The target is a WGR domain-containing protein from Lysobacter maris, possibly just one domain of it: MAPGKGEHFATRDIYIDYDFEEVTYRWDHRLRRIYVRFYGEIESPGAVPHDNRPFTDALRFGREITRGDYERGFPRG

The binder is an antibody Fv that starts as: VH: EVQLQQSGPELVKPGASVKMSCKASGYTFTRRNIHWVKQKPGQGLEWIGYIDPSNGNTKYNEKFKGKATLTSDKSSSTAYMELSSLTSEDSAVYYCARLSREDYWGQGTLVTVSA VL: DIVMTQSPATLSVTPGDRVSLSCRASQSIGDSLHWYRQKSHESPRLLIKYANTLESGIPSRFSGSGSGSDFTLSINSVEPEDVGVYYCQNSSNMIITFGSGTKLEIK

Backbone model:
């Protein structure tokens, strides 16, 4: 299912893979914050703005992944 | 240190194909996308596309669909680009590069198409 | 497609001058704009990423500004080693587009 449909962002966490930018994102629905995990790294400290262009592009062009996929990290070997 | 080492120059005839290589070292090959960029002599830069070496996924600039084919080989840490149906418009230096987060470029492969 | 327009095409300066290079996108690209310098017979080298973030190892005399559709690369005191062609690069919409370049020369 393509990310950025909007219907579930209020009620659950969303995880997105955007391989063009070599990055994954975690949406925390309770805090309403966006966290970043670059390929080959652990999750970066601190949130990114909601209008961050790589994130908004990820909503359009990326793919939704599971929490497990996000926590395991990208890329998959 | 990160290096992208490209294959040597090619002199080819119109209508032929050429396949060039980009060998990566100094990092885990599958962790970063490889982009390809064309530069005709004395001219600017033109993006061809990229490949994700971890899974083989590609995306092409529409202008280069049917012209360029991107592949990679995890075991040799090498990315490849094949150009088909060559014309004089394909005479250029071709770079492989890691773009965006950490910037590394190969030295370029000169392709000369000559009748 | 997003067209990246750079101006001026050529800029001739004296060492120590402050210079500004312009890049305009045909539509908004947010901060997905990067700057490269290519010296003669060399591969391009990243200077600024995401409009205003200086790449590691690049001198602090370089800076970037702008967002949306209008971007500027500034060199606050040009040095002779800064000669080359400067390209802006868009990465929005899952596409890479380069500007036509600004050639920086020392007079």

The site combines an acidic stretch (D19, E21, E22), aromatic residues (Y18, F20, F38, Y39, F61) and a helical region bearing R53, D57 and R60. Target residues have no prefix, while H: and L: mark the binder's heavy and light chains, each numbered sequentially. All structures and outcomes here are computed predictions, not laboratory measurements.

## L:S28G and L:N93G

What do glycines in CDR-L1 and CDR-L3, L:S28G and L:N93G, do to the starting baseline? The mutant is inferior by the score and cannot be placed reliably. L:S28 had a backbone hydrogen bond to R53, while L:N93 bonded to R53, R60 and D57 and lay against F61. Losing the asparagine side chain plausibly matters, though neither substitution is tested alone.

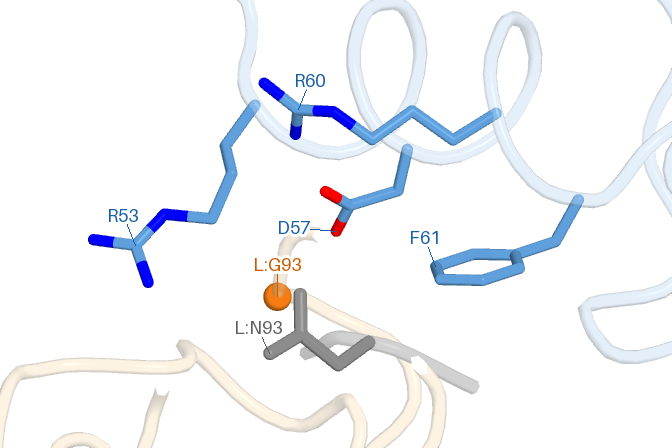
L:N93G is shown with the old side chain gray, the new residue orange and target R53, D57, R60 and F61 blue. Throughout, dashed lines are the polar contacts of just the one model drawn; the discussion ignores those that don't recur across predictions.

## L:S92T and L:I96G

How does CDR-L3 take L:S92T with L:I96G? Binding is predicted to be far weaker, with no dependable pose. In the baseline, L:S92 rests on R53 and L:I96 on F20, so glycine probably strips nonpolar cover from that ring. Threonine's share is unknown.

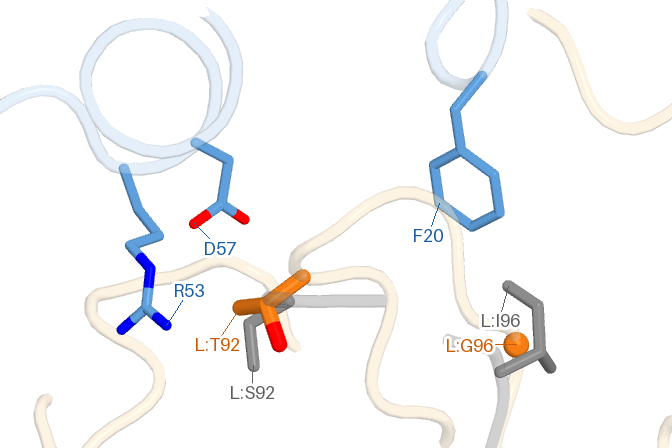
L:S92T and L:I96G are overlaid on the earlier pose beside F20, R53 and D57.

## H:N57D and L:I96Q

What if H:N57D in CDR-H2 accompanies L:I96Q? This pair is far inferior by the score, and its placement is uncertain. H:N57 has no consistent target contact, which casts suspicion on putting a polar amide against F20, although the added negative charge could also contribute.

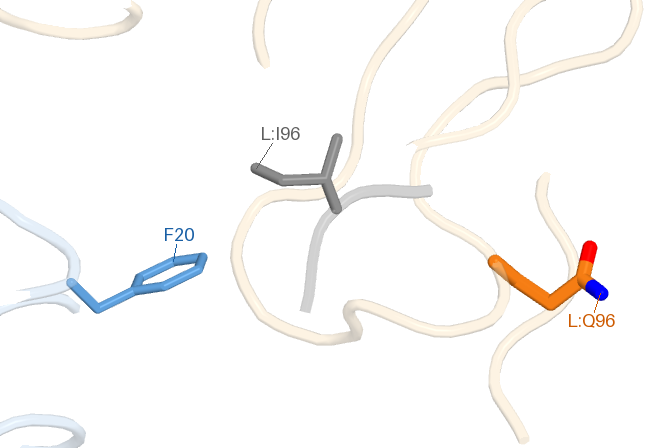
L:I96Q is overlaid on the earlier pose next to F20.

## H:N33D

How does H:N33D in CDR-H1 fare? It is predicted to bind much more weakly, and no trustworthy pose emerges. The asparagine hydrogen-bonds to the backbone of D19, lies against E22 and bonds to it through its own backbone. Aspartate lacks the side-chain donor and is probably repelled by both acids.

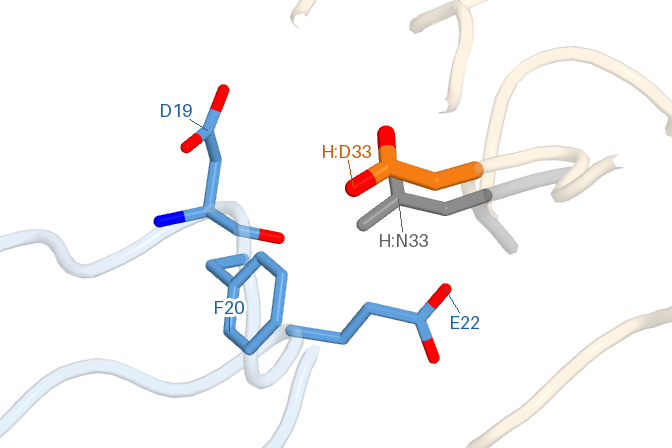
H:N33D is overlaid on the earlier pose among D19, F20 and E22.

## H:N33K

What does H:N33K do at the same position? The mutant is superior by the score and becomes the baseline. Lysine keeps both hydrogen bonds and adds salt bridges to D19 and E22, suggesting that complementary charge drives the gain. Nearby, H:R31 gains a bond to the P75 backbone, H:R32 shifts its packing from E22 to Y39 and H:K59 meets F20, while H:Y50 loses its bond to D19.

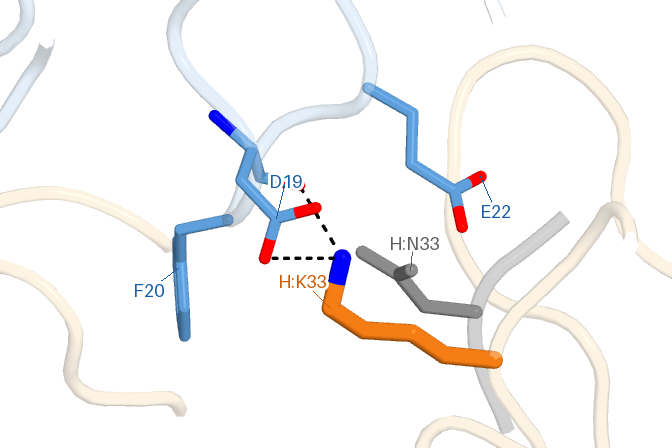
H:N33K appears with D19, F20 and E22.

## L:I96V

Does removing one carbon, through L:I96V, matter? Yes, predicted binding is weaker. Valine only grazes F20 where isoleucine sat firmly against it, and heavy-chain contacts with Y39 and P75 lapse. Reach seems to count here as well as hydrophobicity.

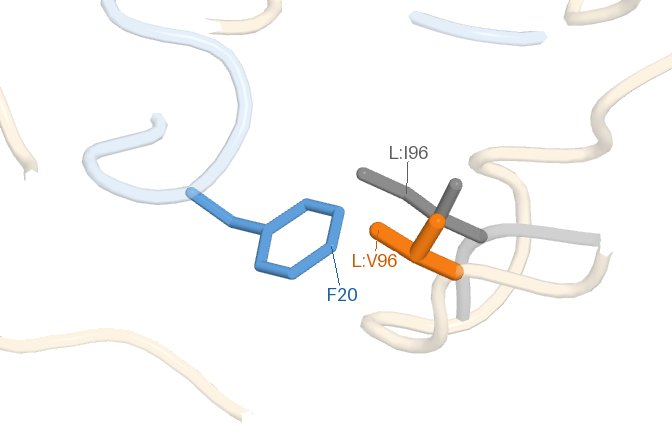
L:I96V is shown beside F20.

## H:K33L

What follows from H:K33L? The result is far inferior by the score, with no reliable pose. Leucine can reproduce neither lysine's salt bridges to D19 and E22 nor its side-chain hydrogen bond, and it probably leaves those acids facing a greasy surface.

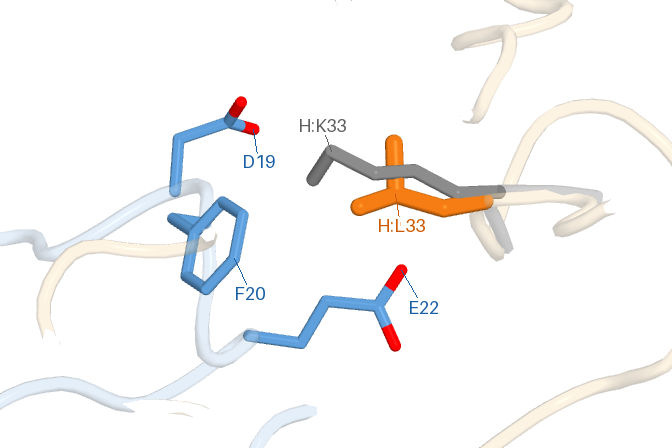
H:K33L is superimposed on the earlier pose near D19, F20 and E22.

## L:M94F

How does an aromatic ring in CDR-L3, L:M94F, compare? It is predicted to bind more weakly. Methionine nestles against Y18, F20 and F61, whereas phenylalanine loses Y18, and some heavy-chain contacts go too. A flexible chain may fit this cluster more easily than a rigid ring.

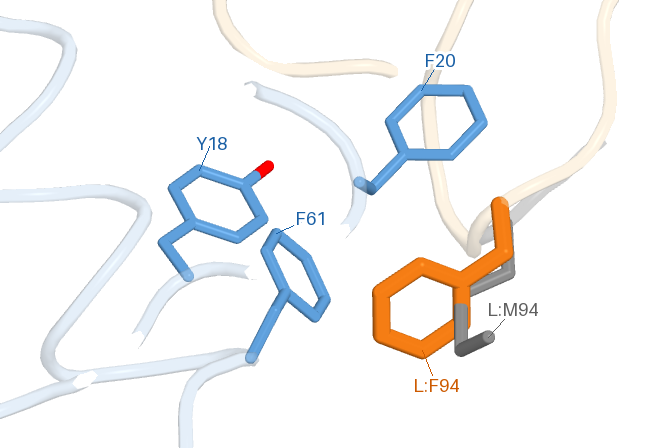
L:M94F is shown with Y18, F20 and F61, the old binder overlaid on the new pose.

## H:D52E

What comes of lengthening a CDR-H2 acid with H:D52E? By the score, the mutant is inferior. Either acid sits near the like-charged D19, so the substitution relieves no obvious repulsion. L:N93 also loses its bond to R60, but the local contacts do not explain the decline.

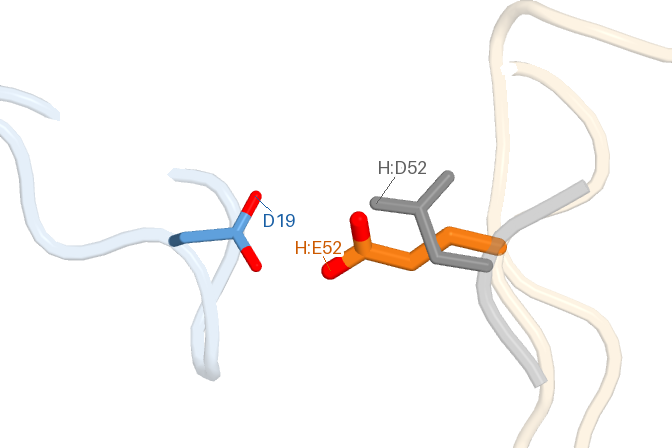
H:D52E is drawn next to D19.

## L:S92D

What effect does L:S92D have? Predicted binding weakens. Serine only brushes R53 and D57 in this baseline, while aspartate forms a salt bridge with R60. The heavy chain gains packing at G40 and E22 but loses contacts at P75, Y39 and F20, so the new bridge may cost more elsewhere than it earns.

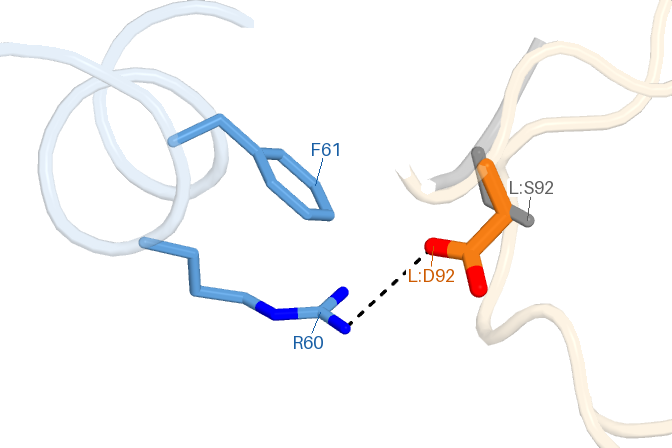
L:S92D is shown with R60 and F61, the old binder overlaid on the new pose.

## H:K33Y

Where does H:K33Y leave the design? It is predicted to bind far more weakly, and its pose is unresolved. Tyrosine can donate a hydrogen bond, but it is bulky and neutral, so losing the salt bridges to D19 and E22 is again a likely cause.

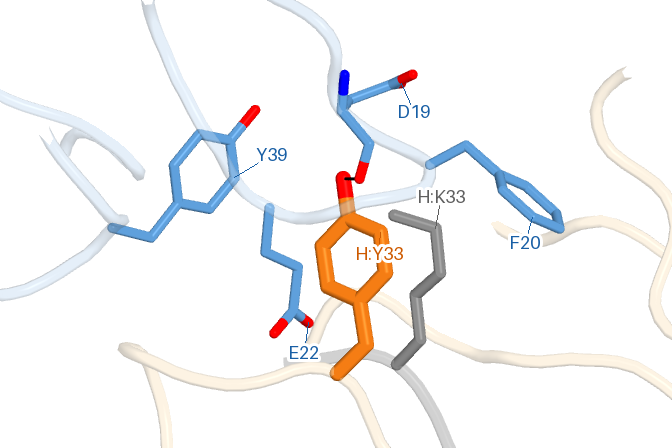
H:K33Y appears among D19, F20, E22 and Y39.

## H:R101T and L:I95G

What happens when H:R101T in CDR-H3 joins L:I95G in CDR-L3? The pair is inferior by the score. Threonine still lies against F38 and E41 but lacks arginine's salt bridge to E41, while L:95 scarcely meets F20 in either form. The lost bridge is a reasonable suspect, though H:R31 also leaves P75 and H:D52 gains a bridge to R76.

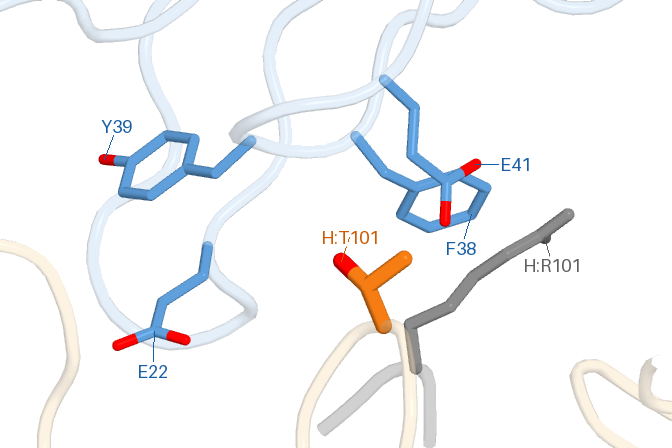
H:R101T is shown with E22, F38, Y39 and E41.

## L:S28D and L:S92A

How do L:S28D and L:S92A perform together? The mutant is predicted to bind more tightly, and both substitutions enter the baseline. L:D28 keeps the backbone hydrogen bond to R53, and L:A92 settles against that arginine, which serine only skimmed. Closer packing or charge attraction could be responsible, although L:D28 shows no salt bridge.

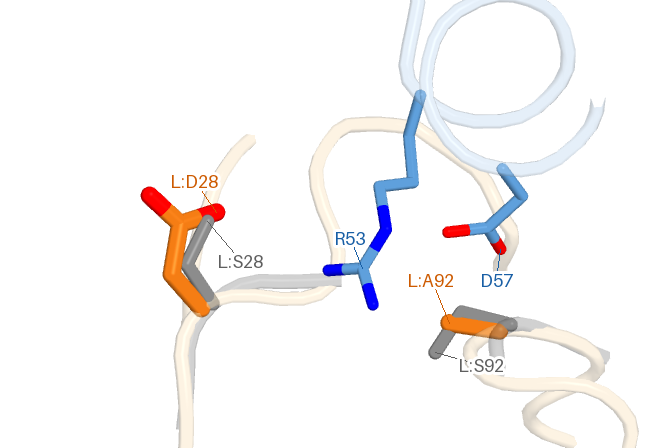
L:S92A and L:S28D appear with R53 and D57.

## L:M94F in a new background

Does L:M94F behave differently on this baseline? This time it is far inferior by the score. Methionine's packing on Y18, F20 and F61 gives way to glancing contacts with D19, F20 and F61. The binder shifts and loses heavy-chain contacts at D19, Y39 and P75, again suggesting that the ring is hard to accommodate.

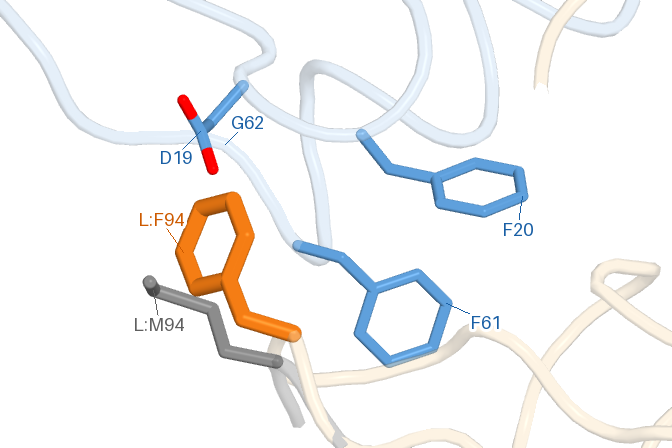
L:M94F is shown with D19, F20, F61 and G62, the old binder overlaid on the new pose.

## L:S32G

What does removing a CDR-L1 side chain with L:S32G bring? The mutant is superior by the score and is carried forward. Serine lightly touched R53 and P54, and glycine just grazes R53. Its neighbor L:D31 now meets N52 and bonds to the R53 backbone, perhaps because the loop has more room or freedom. That apparently outweighs bringing L:D31 near the like-charged D51 and losing the contacts of L:Y50 with E21 and F38.

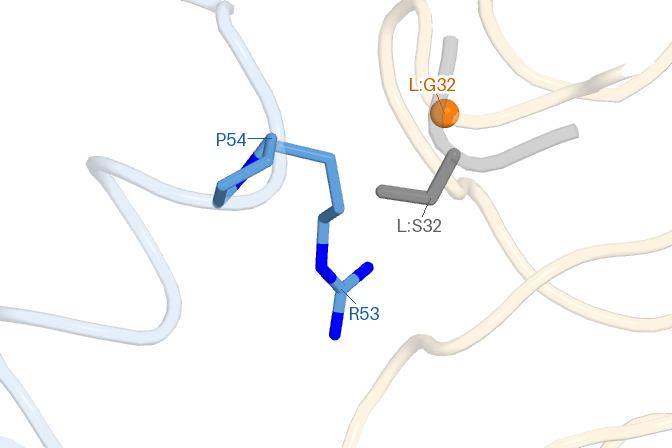
L:S32G is drawn beside R53 and P54.

## H:R101H and L:M94F

What results from combining H:R101H with L:M94F? Binding is predicted to be weaker. Histidine gives up the E41 salt bridge, lying against F38 and Y39 and bonding to the E22 backbone. Phenylalanine keeps all three of methionine's aromatic partners here, but the pose moves, and the cost cannot be assigned to either substitution.

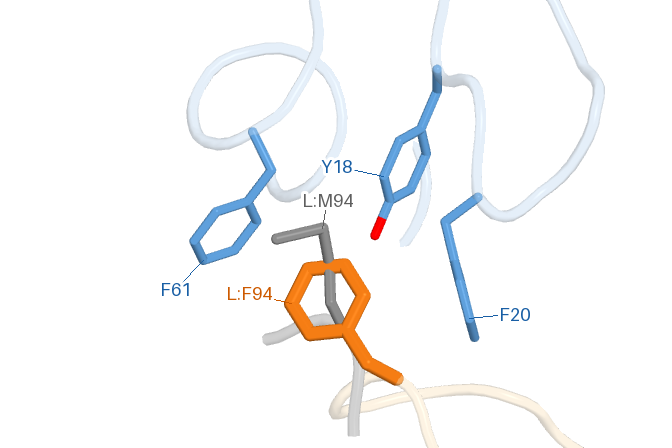
L:M94F appears with Y18, F20 and F61.

## H:R31N and H:R101H

How does the design respond to H:R31N in CDR-H1 with H:R101H? It is inferior by the score, so the baseline stands. Asparagine rests on G77 in place of arginine's packing and hydrogen bond at P75. Histidine contacts F38 and Y39 but again lacks the E41 bridge. Both replacements sacrifice reach and positive charge, which may explain the drop.

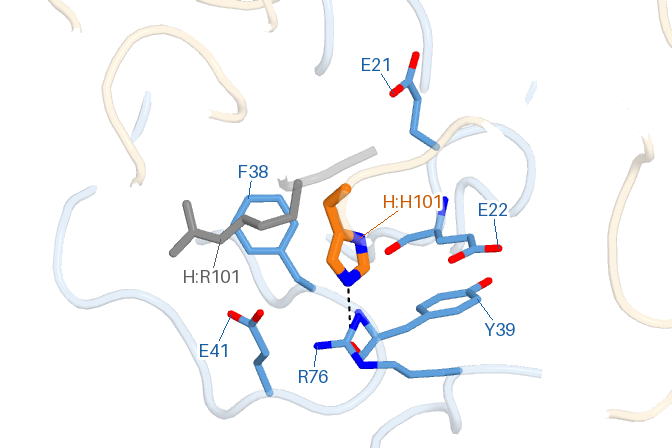
H:R101H is shown among E21, E22, F38, Y39, E41 and R76.

## What the predictions favor

The best design carries H:N33K, L:S28D, L:S32G and L:S92A, has a confidently modelled interface and is far superior to the start by the score: VH: EVQLQQSGPELVKPGASVKMSCKASGYTFTRRKIHWVKQKPGQGLEWIGYIDPSNGNTKYNEKFKGKATLTSDKSSSTAYMELSSLTSEDSAVYYCARLSREDYWGQGTLVTVSA VL: DIVMTQSPATLSVTPGDRVSLSCRASQDIGDGLHWYRQKSHESPRLLIKYANTLESGIPSRFSGSGSGSDFTLSINSVEPEDVGVYYCQNSANMIITFGSGTKLEIK

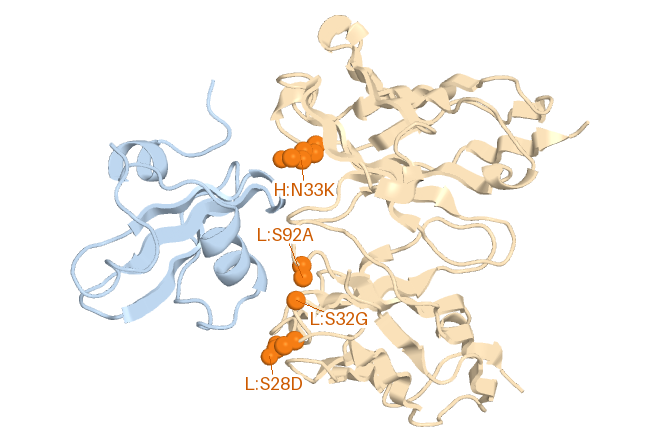
The final complex shows the target in pale blue and the binder in pale orange, with side chains that differ from the start as orange spheres.

On the heavy chain, the predictions favor long, positive side chains facing the target's acids. The clearest case is H:K33, bridging D19 and E22, supported by H:R32 at E22. Keeping H:R101 at E41 and H:R31 at P75 also looks preferable, though that evidence comes from paired substitutions.

On the light chain, they favor flexible methionine at L:94 against Y18, F20 and F61, isoleucine at L:96 against F20, and probably hydrogen-bonding asparagine at L:93. Around R53, they favor glycine at L:32 and the combination of alanine at L:92 with aspartate at L:28.

They argue against acidic or bulky neutral residues at H:33, phenylalanine at L:94, shorter or probably polar side chains at L:96, glutamate at H:52, and aspartate at L:92 despite its new salt bridge.